The target is the phosphocarrier protein HPr: MGVGSVERAITVAATAGLHARPAAEFVRLASAHPGAVEVRAEGRPPVDGASILGLMTLDVDRGETIVVAVDGPEAEALLDRLEAILDPG

Our starting binder is a nanobody, numbered sequentially along its chain: QVQLVESGGGLVQAGDSLRLSCAASGLTFSINTMGWFRQAPGREREFVASIYSNGRARYGTDSVKGRFAISRDNAKNTMYLQMNSLKPEDTAVYYCAASTRIVGLYRADYWGQGTQVTVSS

Backbone model:
């Protein structure tokens, strides 16, 4: 159990970027996670991934790359799910 | 050297309240996240609560969330855990943890030595 934080650079491919429904789904998953979720974009302070206001402040559009860090149990699995929101394929 | 010092543990009866404190000293960087973990004998360490520098709190389970309240005083680099309606199952060593980032508390850079809380029926 109990690894430290894991990080993943994700290029946002979702048409709406990290706004509206993708942002709401991201916040829902992050809020249910027993650990922390941190999101940052270049040149911006990191924000809490469980905060809809925080994500809106980043203002991430399609095509931008962000770094998502997650700690706590099953952090890699959560990252997979969060990435799927941002890059639904 | 950064040190986290817990205080406020002890022996109490079921239904009592306790307030734990954790003071951070020796800091050369800002602490973003502080939190409490607990460990009962023969059990895995369990997340209890955490609080960010902006005051936003998270709680481990619904039972804890309804009874415990975490707070912090950023000027003193001190956090508190108010524990109300204590139950025998809350008996554990409570550990303070801190991280300079939003993440990182589970493998925290800094840990206290722990304070014993014992709740008798």
């Amino acid at each position: 159990m109990g690894v430290g934080s894991v990080e993943r650079a994700i290029t946002v491919a979702a048409t709406a970027g990290l706004h509206a429904r993708p942002a709401a789904e991201f916040v829902r998953l992050a809020s249910a996670h027993p650990g922390a979720v941190e999101v940052r974009a270049e040149g911006r302070p990191p924000v809490d991934g469980a905060s809809i206001l925080g994500l809106m402040t980043l203002d991430v559009d399609r095509g931008e790359t962000i770094v998502v860090a997650v700690d706590g149990p099953e952090a890699e699995a959560l990252l997979d799910r969060l990435e799927a929101i941002l890059d639904p394929g | 050297q950064v040190q986290l010092v817990e205080s406020g543990g002890g022996l109490v009866q079921a239904g009592d309240s306790l307030r734990l404190s954790c003071a951070a000293s020796g800091l050369t960087f800002s602490i973003n996240t502080m939190g409490w973990f607990r460990q009962a004998p023969g059990r895995e360490r369990e997340f209890v609560a955490s609080i960010y520098s902006n005051g936003r709190a998270r709680y481990g389970t619904d039972s804890v969330k309804g009874r415990f309240a975490i707070s912090r005083d950023n000027a003193k680099n001190t956090m508190y855990l108010q524990m109300n309606s204590l139950k025998p199952e809350d008996t554990a060593v409570y550990y303070c943890a801190a991280s300079t980032r939003i993440v990182g508390l589970y493998r925290a850079d800094y840990w206290g030595q722990g304070t014993q809380v014992t709740v008798s029926s």

The site on HPr spans the N-terminal residues, strands carrying E7, A36, E38 and A69, a helix end at A30, and loops bearing D48 and D71. Every structure and outcome you will meet is computed, and none is measured.

We begin with Y52K/R56T in CDR2. The starting nanobody has no reliable placement on HPr, so I can't say what its residues touch. Apply this pair, and predicted binding goes down. The variant is also unplaced, leaving no contacts to explain why.

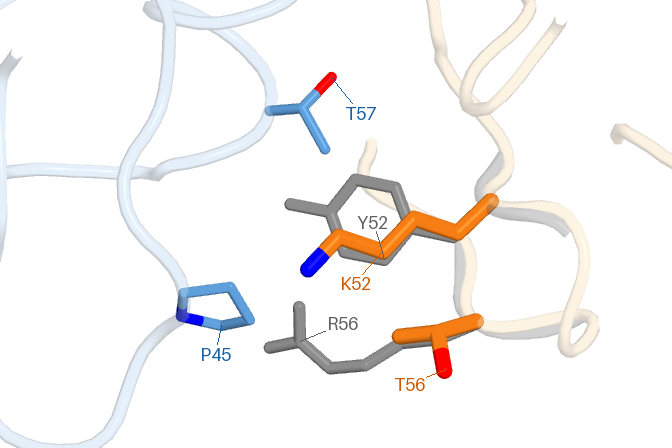
Y52K/R56T near target P45 and T57, with the old binder laid onto the new pose; old side chains are gray, new ones orange and target residues blue. In every panel, a dashed line is a polar contact in that particular model; only those that persist from model to model count as bonds in the text.

Next, L105P/R107K puts a proline and a different positive side chain into CDR3. This hurts modelled binding. Again the pose is uncertain, and we can't apportion the loss.

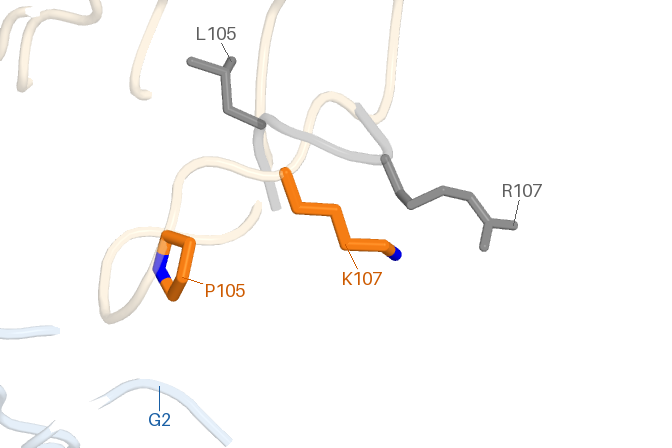
L105P/R107K near target G2, with the old binder laid onto the new pose.

R56M/R101Y/I102M removes two positive charges across CDR2 and CDR3 and replaces a branched side chain with a flexible one. In a word, the prediction is worse, with no dependable interface to interpret.

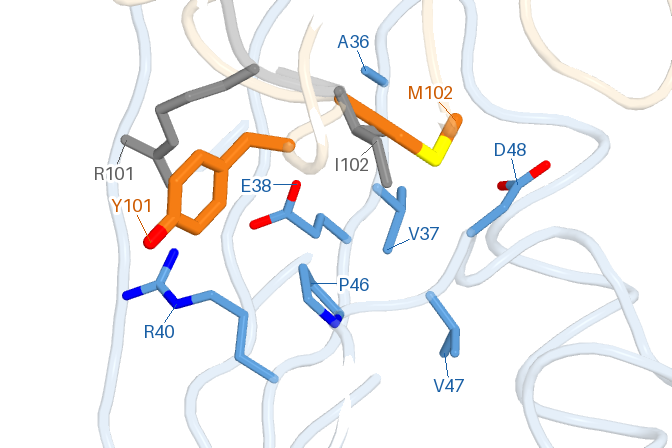
R101Y and I102M with target A36 to E38, R40 and P46 to D48.

R58D reverses a charge in CDR2. Make that edit, and binding is expected to fall. The nanobody still doesn't settle anywhere.

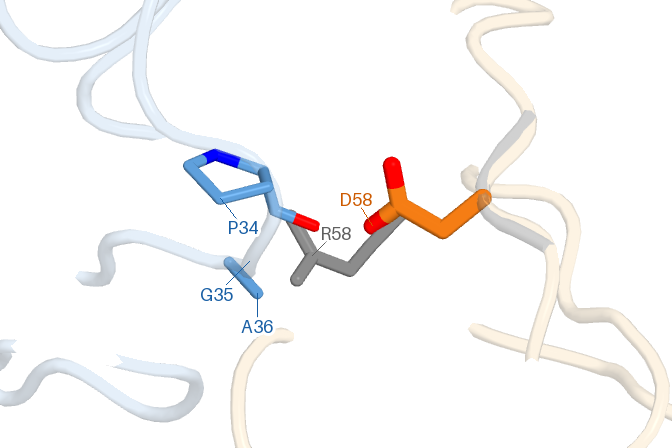
R58D near target P34, G35 and A36, with the old binder laid onto the new pose.

I102L moves a side-chain branch in CDR3. It neither helps nor hurts predicted binding, and the placement remains unclear. The starting sequence is still the current lead.

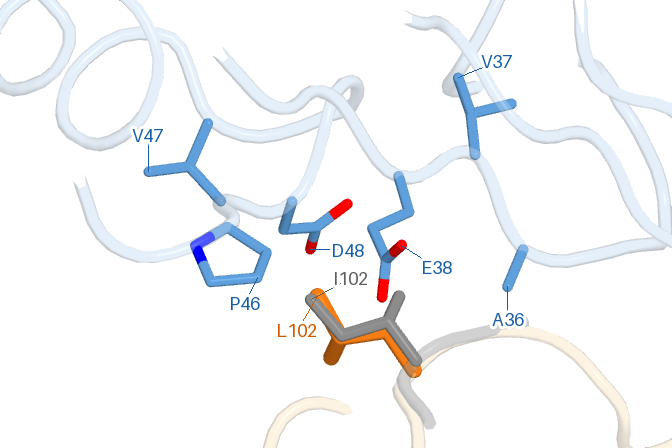
I102L with target A36 to E38 and P46 to D48.

G104D gives a CDR3 glycine a short acidic side chain. The computed verdict is far better, and we now have a credible pose. Binder D104 rests against target G4 and S5, hydrogen bonding to both the side chain and backbone of S5. Its own backbone bonds to target D71. I infer that these bonds, perhaps with a less floppy loop, outweigh having two acids close together. This becomes the current lead.

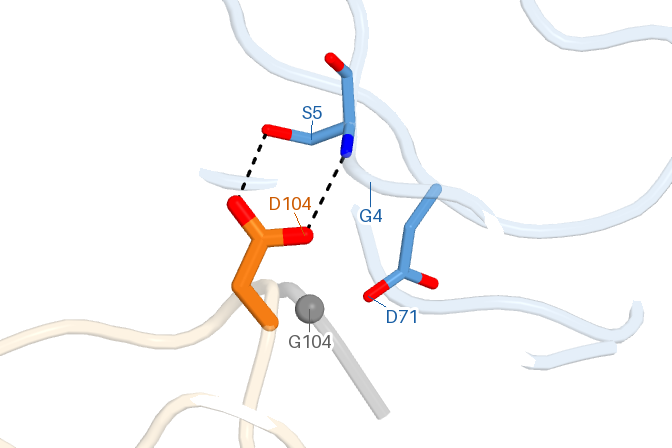
G104D with target G4, S5 and D71.

Onto that we add N32Q/Y52F/N54S. In CDR1, N32 grazes target P46; in CDR2, Y52 lies against target D48, while N54 brushes target D48 and S51. With these edits, predicted binding goes up. F52 now reaches target A36 as well as D48, whereas Q32 and S54 make only glancing contact. Shedding the hydroxyl may suit the ring's nonpolar neighbor, but no single edit can take the credit. All three carry forward.

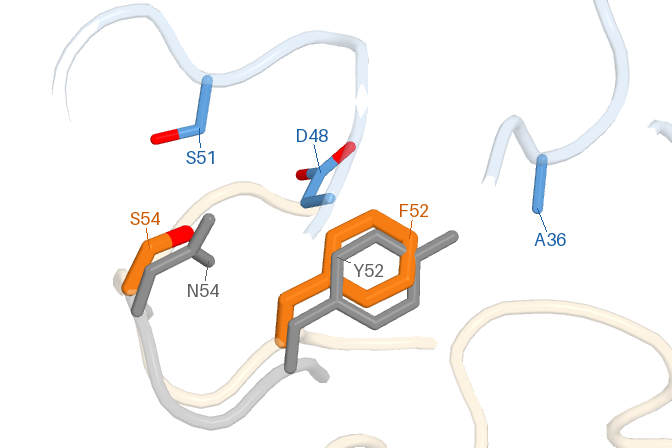
Y52F and N54S with target A36, D48 and S51.

Now consider R56Y/R58N/I102R. Binder R56 forms a salt bridge with target D48, R58 bonds to the backbone of target P34, and I102 lies across target E38, V47 and D48. The combination badly hurts modelled binding, and the pose becomes unreliable. Removing two arginine contacts while putting a charge where a hydrophobe fitted could explain it.

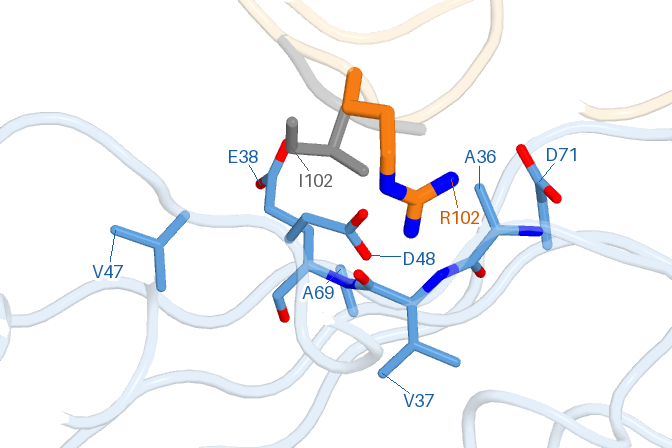
I102R near target E38, V47 and D48, with the variant laid onto the earlier pose.

R101A/D104F/Y106T is all in CDR3. R101 pairs with target E7 and E38, D104 bonds to target S5, and Y106 touches target M1 and V3 while bonding to the backbone of target V3 and G4. I'd sum up the prediction as far worse. No trustworthy pose survives, plausibly because several polar contacts go at once.

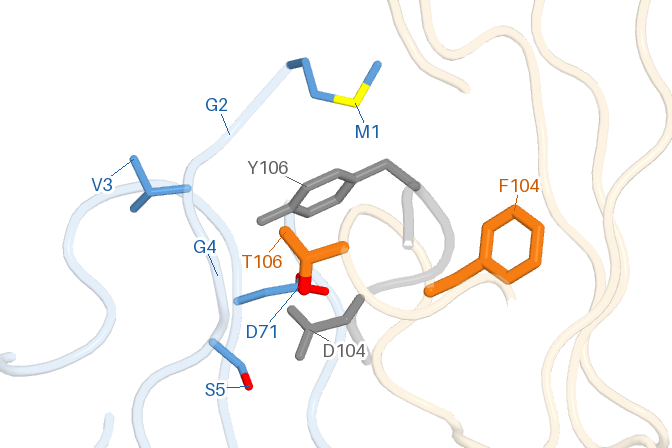
D104F and Y106T near target M1 to S5 and D71, with the variant laid onto the earlier pose.

R107Y changes a CDR3 residue that only skims target G4. Apply it, and expected binding drops sharply. The tyrosine meets target G2 and bonds to its backbone, but binder V103 loses its backbone bond to target E38, and Y106 its bond to target G4. The new contact seems to disturb the rest of the loop.

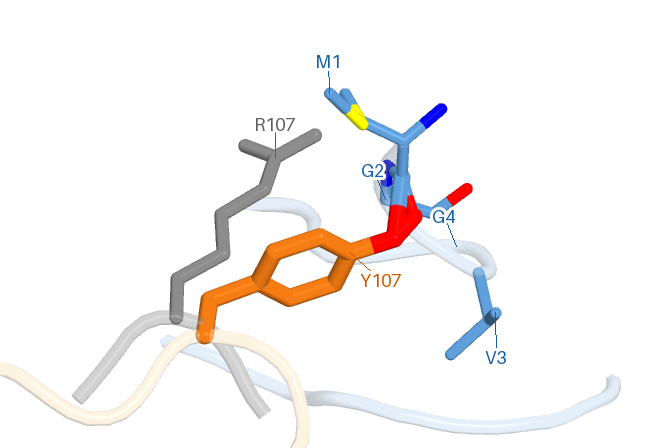
R107Y with target M1, G2, V3 and G4.

R56N/Y106E replaces the arginine paired with target D48 and the tyrosine lying along the target's N-terminus. This helps predicted binding, and the pose shifts. N56 hydrogen bonds to target D48 and the backbone of target A50, while E106 finds no steady partner. Binder S54 settles against target D48, and D104 gains contacts with target A36 and D71. The benefit may come from this reseating, though we can't separate the edits. Both join the current lead.

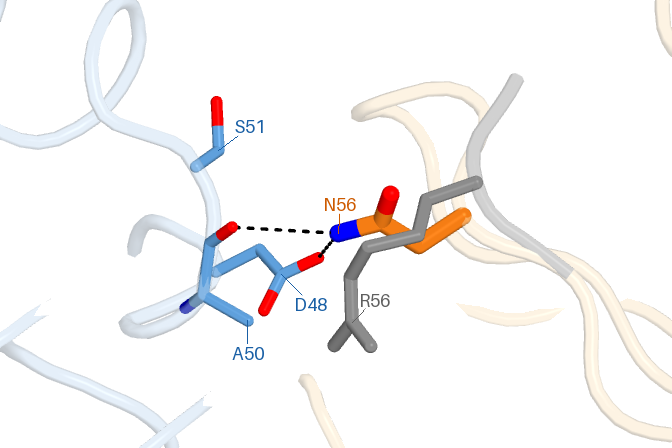
R56N with target D48, A50 and S51.

S54H enlarges the CDR2 serine, which now hydrogen bonds to target D48. The word for this prediction is worse. The histidine touches the target's own G54 instead, the pose moves, and binder F52 leaves target A36. A ring probably can't fit beside that aspartate as a small hydroxyl does.

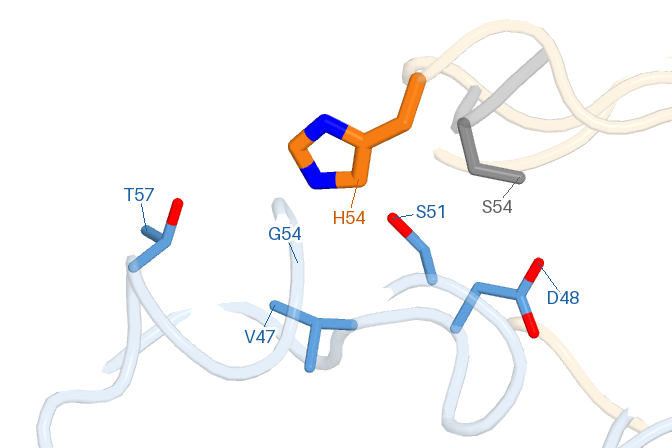
S54H with target V47, D48, S51, G54 and T57.

A57T alters a CDR2 position with no consistent target contact. Make the edit, and modelled binding rises. The threonine has no steady contact either, so the effect is presumably indirect. Binder Q32 gains packing with target P46, and V103 with target S5 and A36, while D104 gives up its recent gains and R107 loses a salt bridge to target D71. That mixed exchange doesn't clearly explain the result. A57T carries forward.

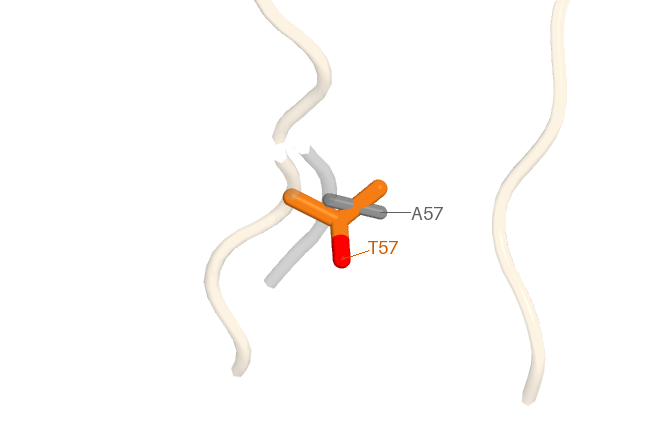
A57T, with no target residue close enough to be drawn.

F52I/S54D changes the ring that covers target A36 and D48, and the serine bonded to target D48. The pair hurts computed binding. I52 no longer reaches target A36, D54 sets one acid against another, and binder N56 loses its bond to target A50. Lost packing and repulsion are both plausible causes.

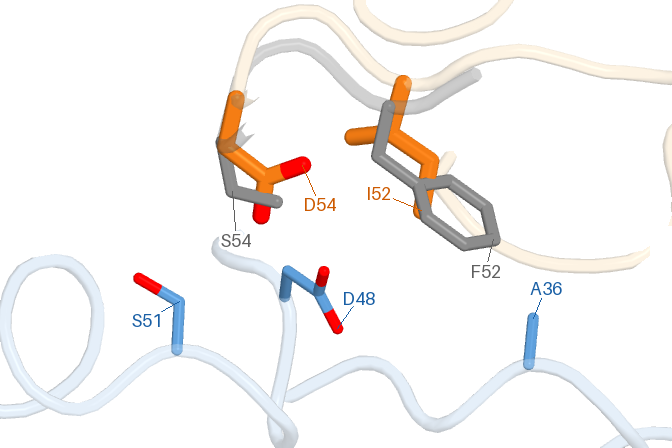
F52I/S54D with target A36, D48 and S51.

R58W replaces the CDR2 arginine that now bonds to the backbone of target A30, H33 and G35. In short, the prediction is far worse, and the placement is no longer dependable. Arginine can donate hydrogen bonds to several carbonyls at once, which tryptophan is unlikely to imitate.

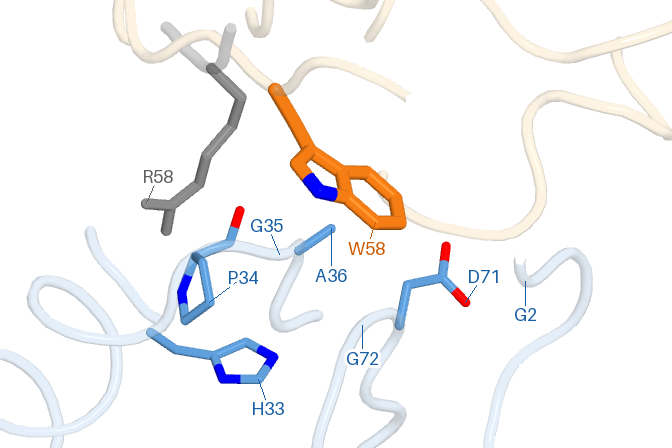
R58W with target G2, H33 to A36, D71 and G72.

D104T takes away the acid that bonds to target S5 and sits near target D71. With it, predicted binding falls steeply. Threonine hydrogen bonds to target D71 and touches target G35, but the bonds to S5 vanish, and binder R58 and V103 lose packing. Holding the target's S5 appears to matter more than relieving the like charges.

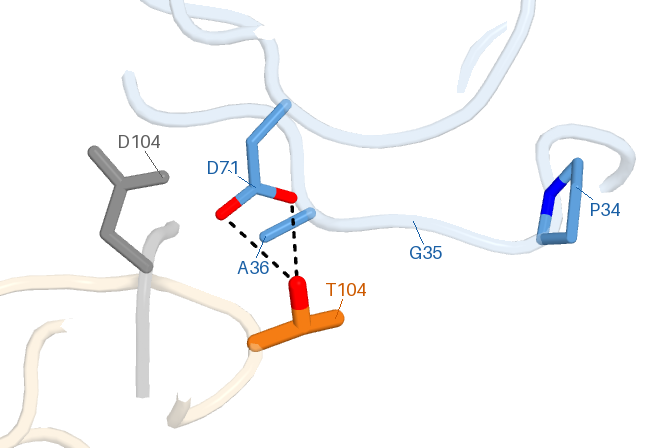
D104T near target P34 to A36 and D71, with the old binder laid onto the new pose.

We return to I102L, this time with the isoleucine seated on target E38, V47 and D48. Modelled binding is about unchanged. Leucine keeps those contacts and the backbone bond to target E38, and adds target P46, while binder V103 loses its own bond to E38. The changes may cancel, and the current lead keeps isoleucine.

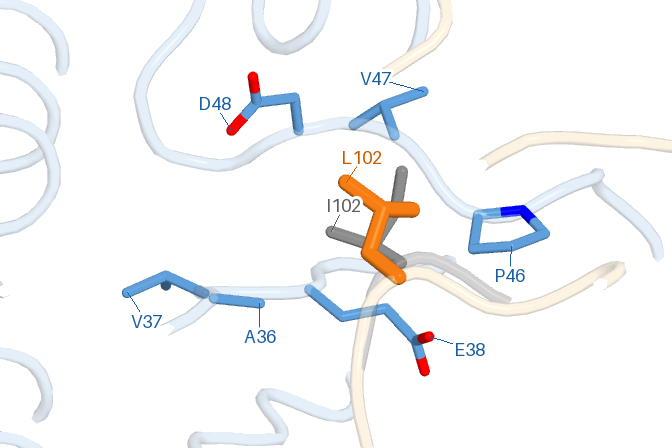
I102L among target A36 to E38 and P46 to D48.

R107P puts proline in place of the CDR3 arginine that lightly brushes target G4. My summary of this prediction is far worse. No reliable pose remains; I suspect proline distorts the loop, since so faint a contact hardly explains the loss.

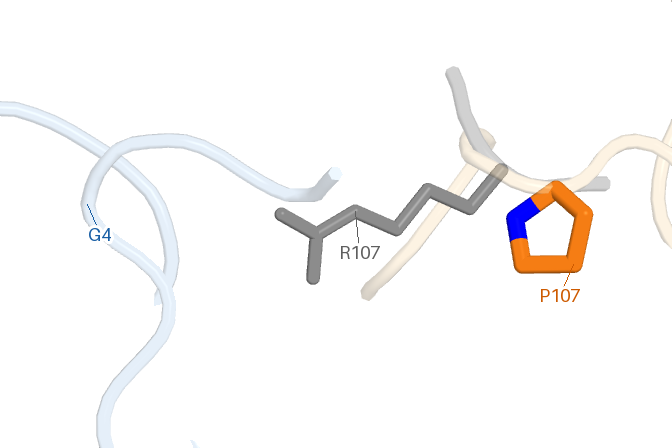
R107P with target G4.

The best design therefore carries N32Q/Y52F/N54S/R56N/A57T/G104D/Y106E. It has a confidently modelled interface and is predicted to bind far better than the start.

Here is its sequence: QVQLVESGGGLVQAGDSLRLSCAASGLTFSIQTMGWFRQAPGREREFVASIFSSGNTRYGTDSVKGRFAISRDNAKNTMYLQMNSLKPEDTAVYYCAASTRIVDLERADYWGQGTQVTVSS

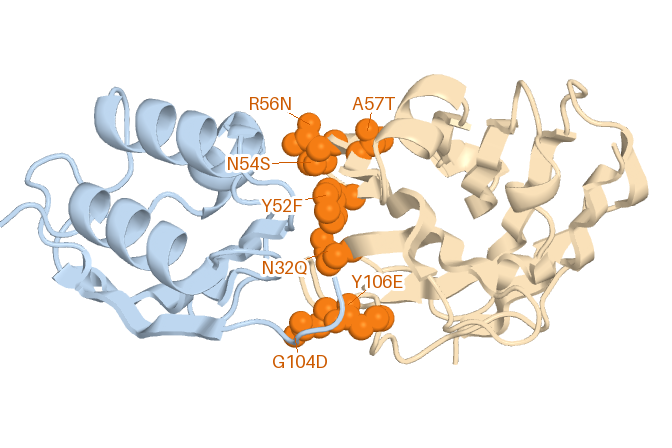
The final complex, with HPr pale blue, the nanobody pale orange and side chains that differ from the start as orange spheres.

So what does HPr want from a binder? In CDR3, the predictions most clearly favor aspartate at 104, bonded to target S5. Beside it, the favored interface has R101 pairing with target E7 and E38, isoleucine or leucine at 102, and a compact hydrophobe, V103, nestled among target A36, A69 and V70.

In CDR2, they favor arginine at 58 for the target backbone, threonine at 57 in a supporting role, and, as a group, phenylalanine at 52 with small, neutral hydrogen bonders at 54 and 56 around target D48. Binder Q32 adds contact with target P46, while 106 need not be aromatic.

They argue against histidine, and probably an acid, at 54, against giving up R58 or D104, and against tyrosine or proline at 107, where even a residue at the edge of the interface appears to help keep the loop in place.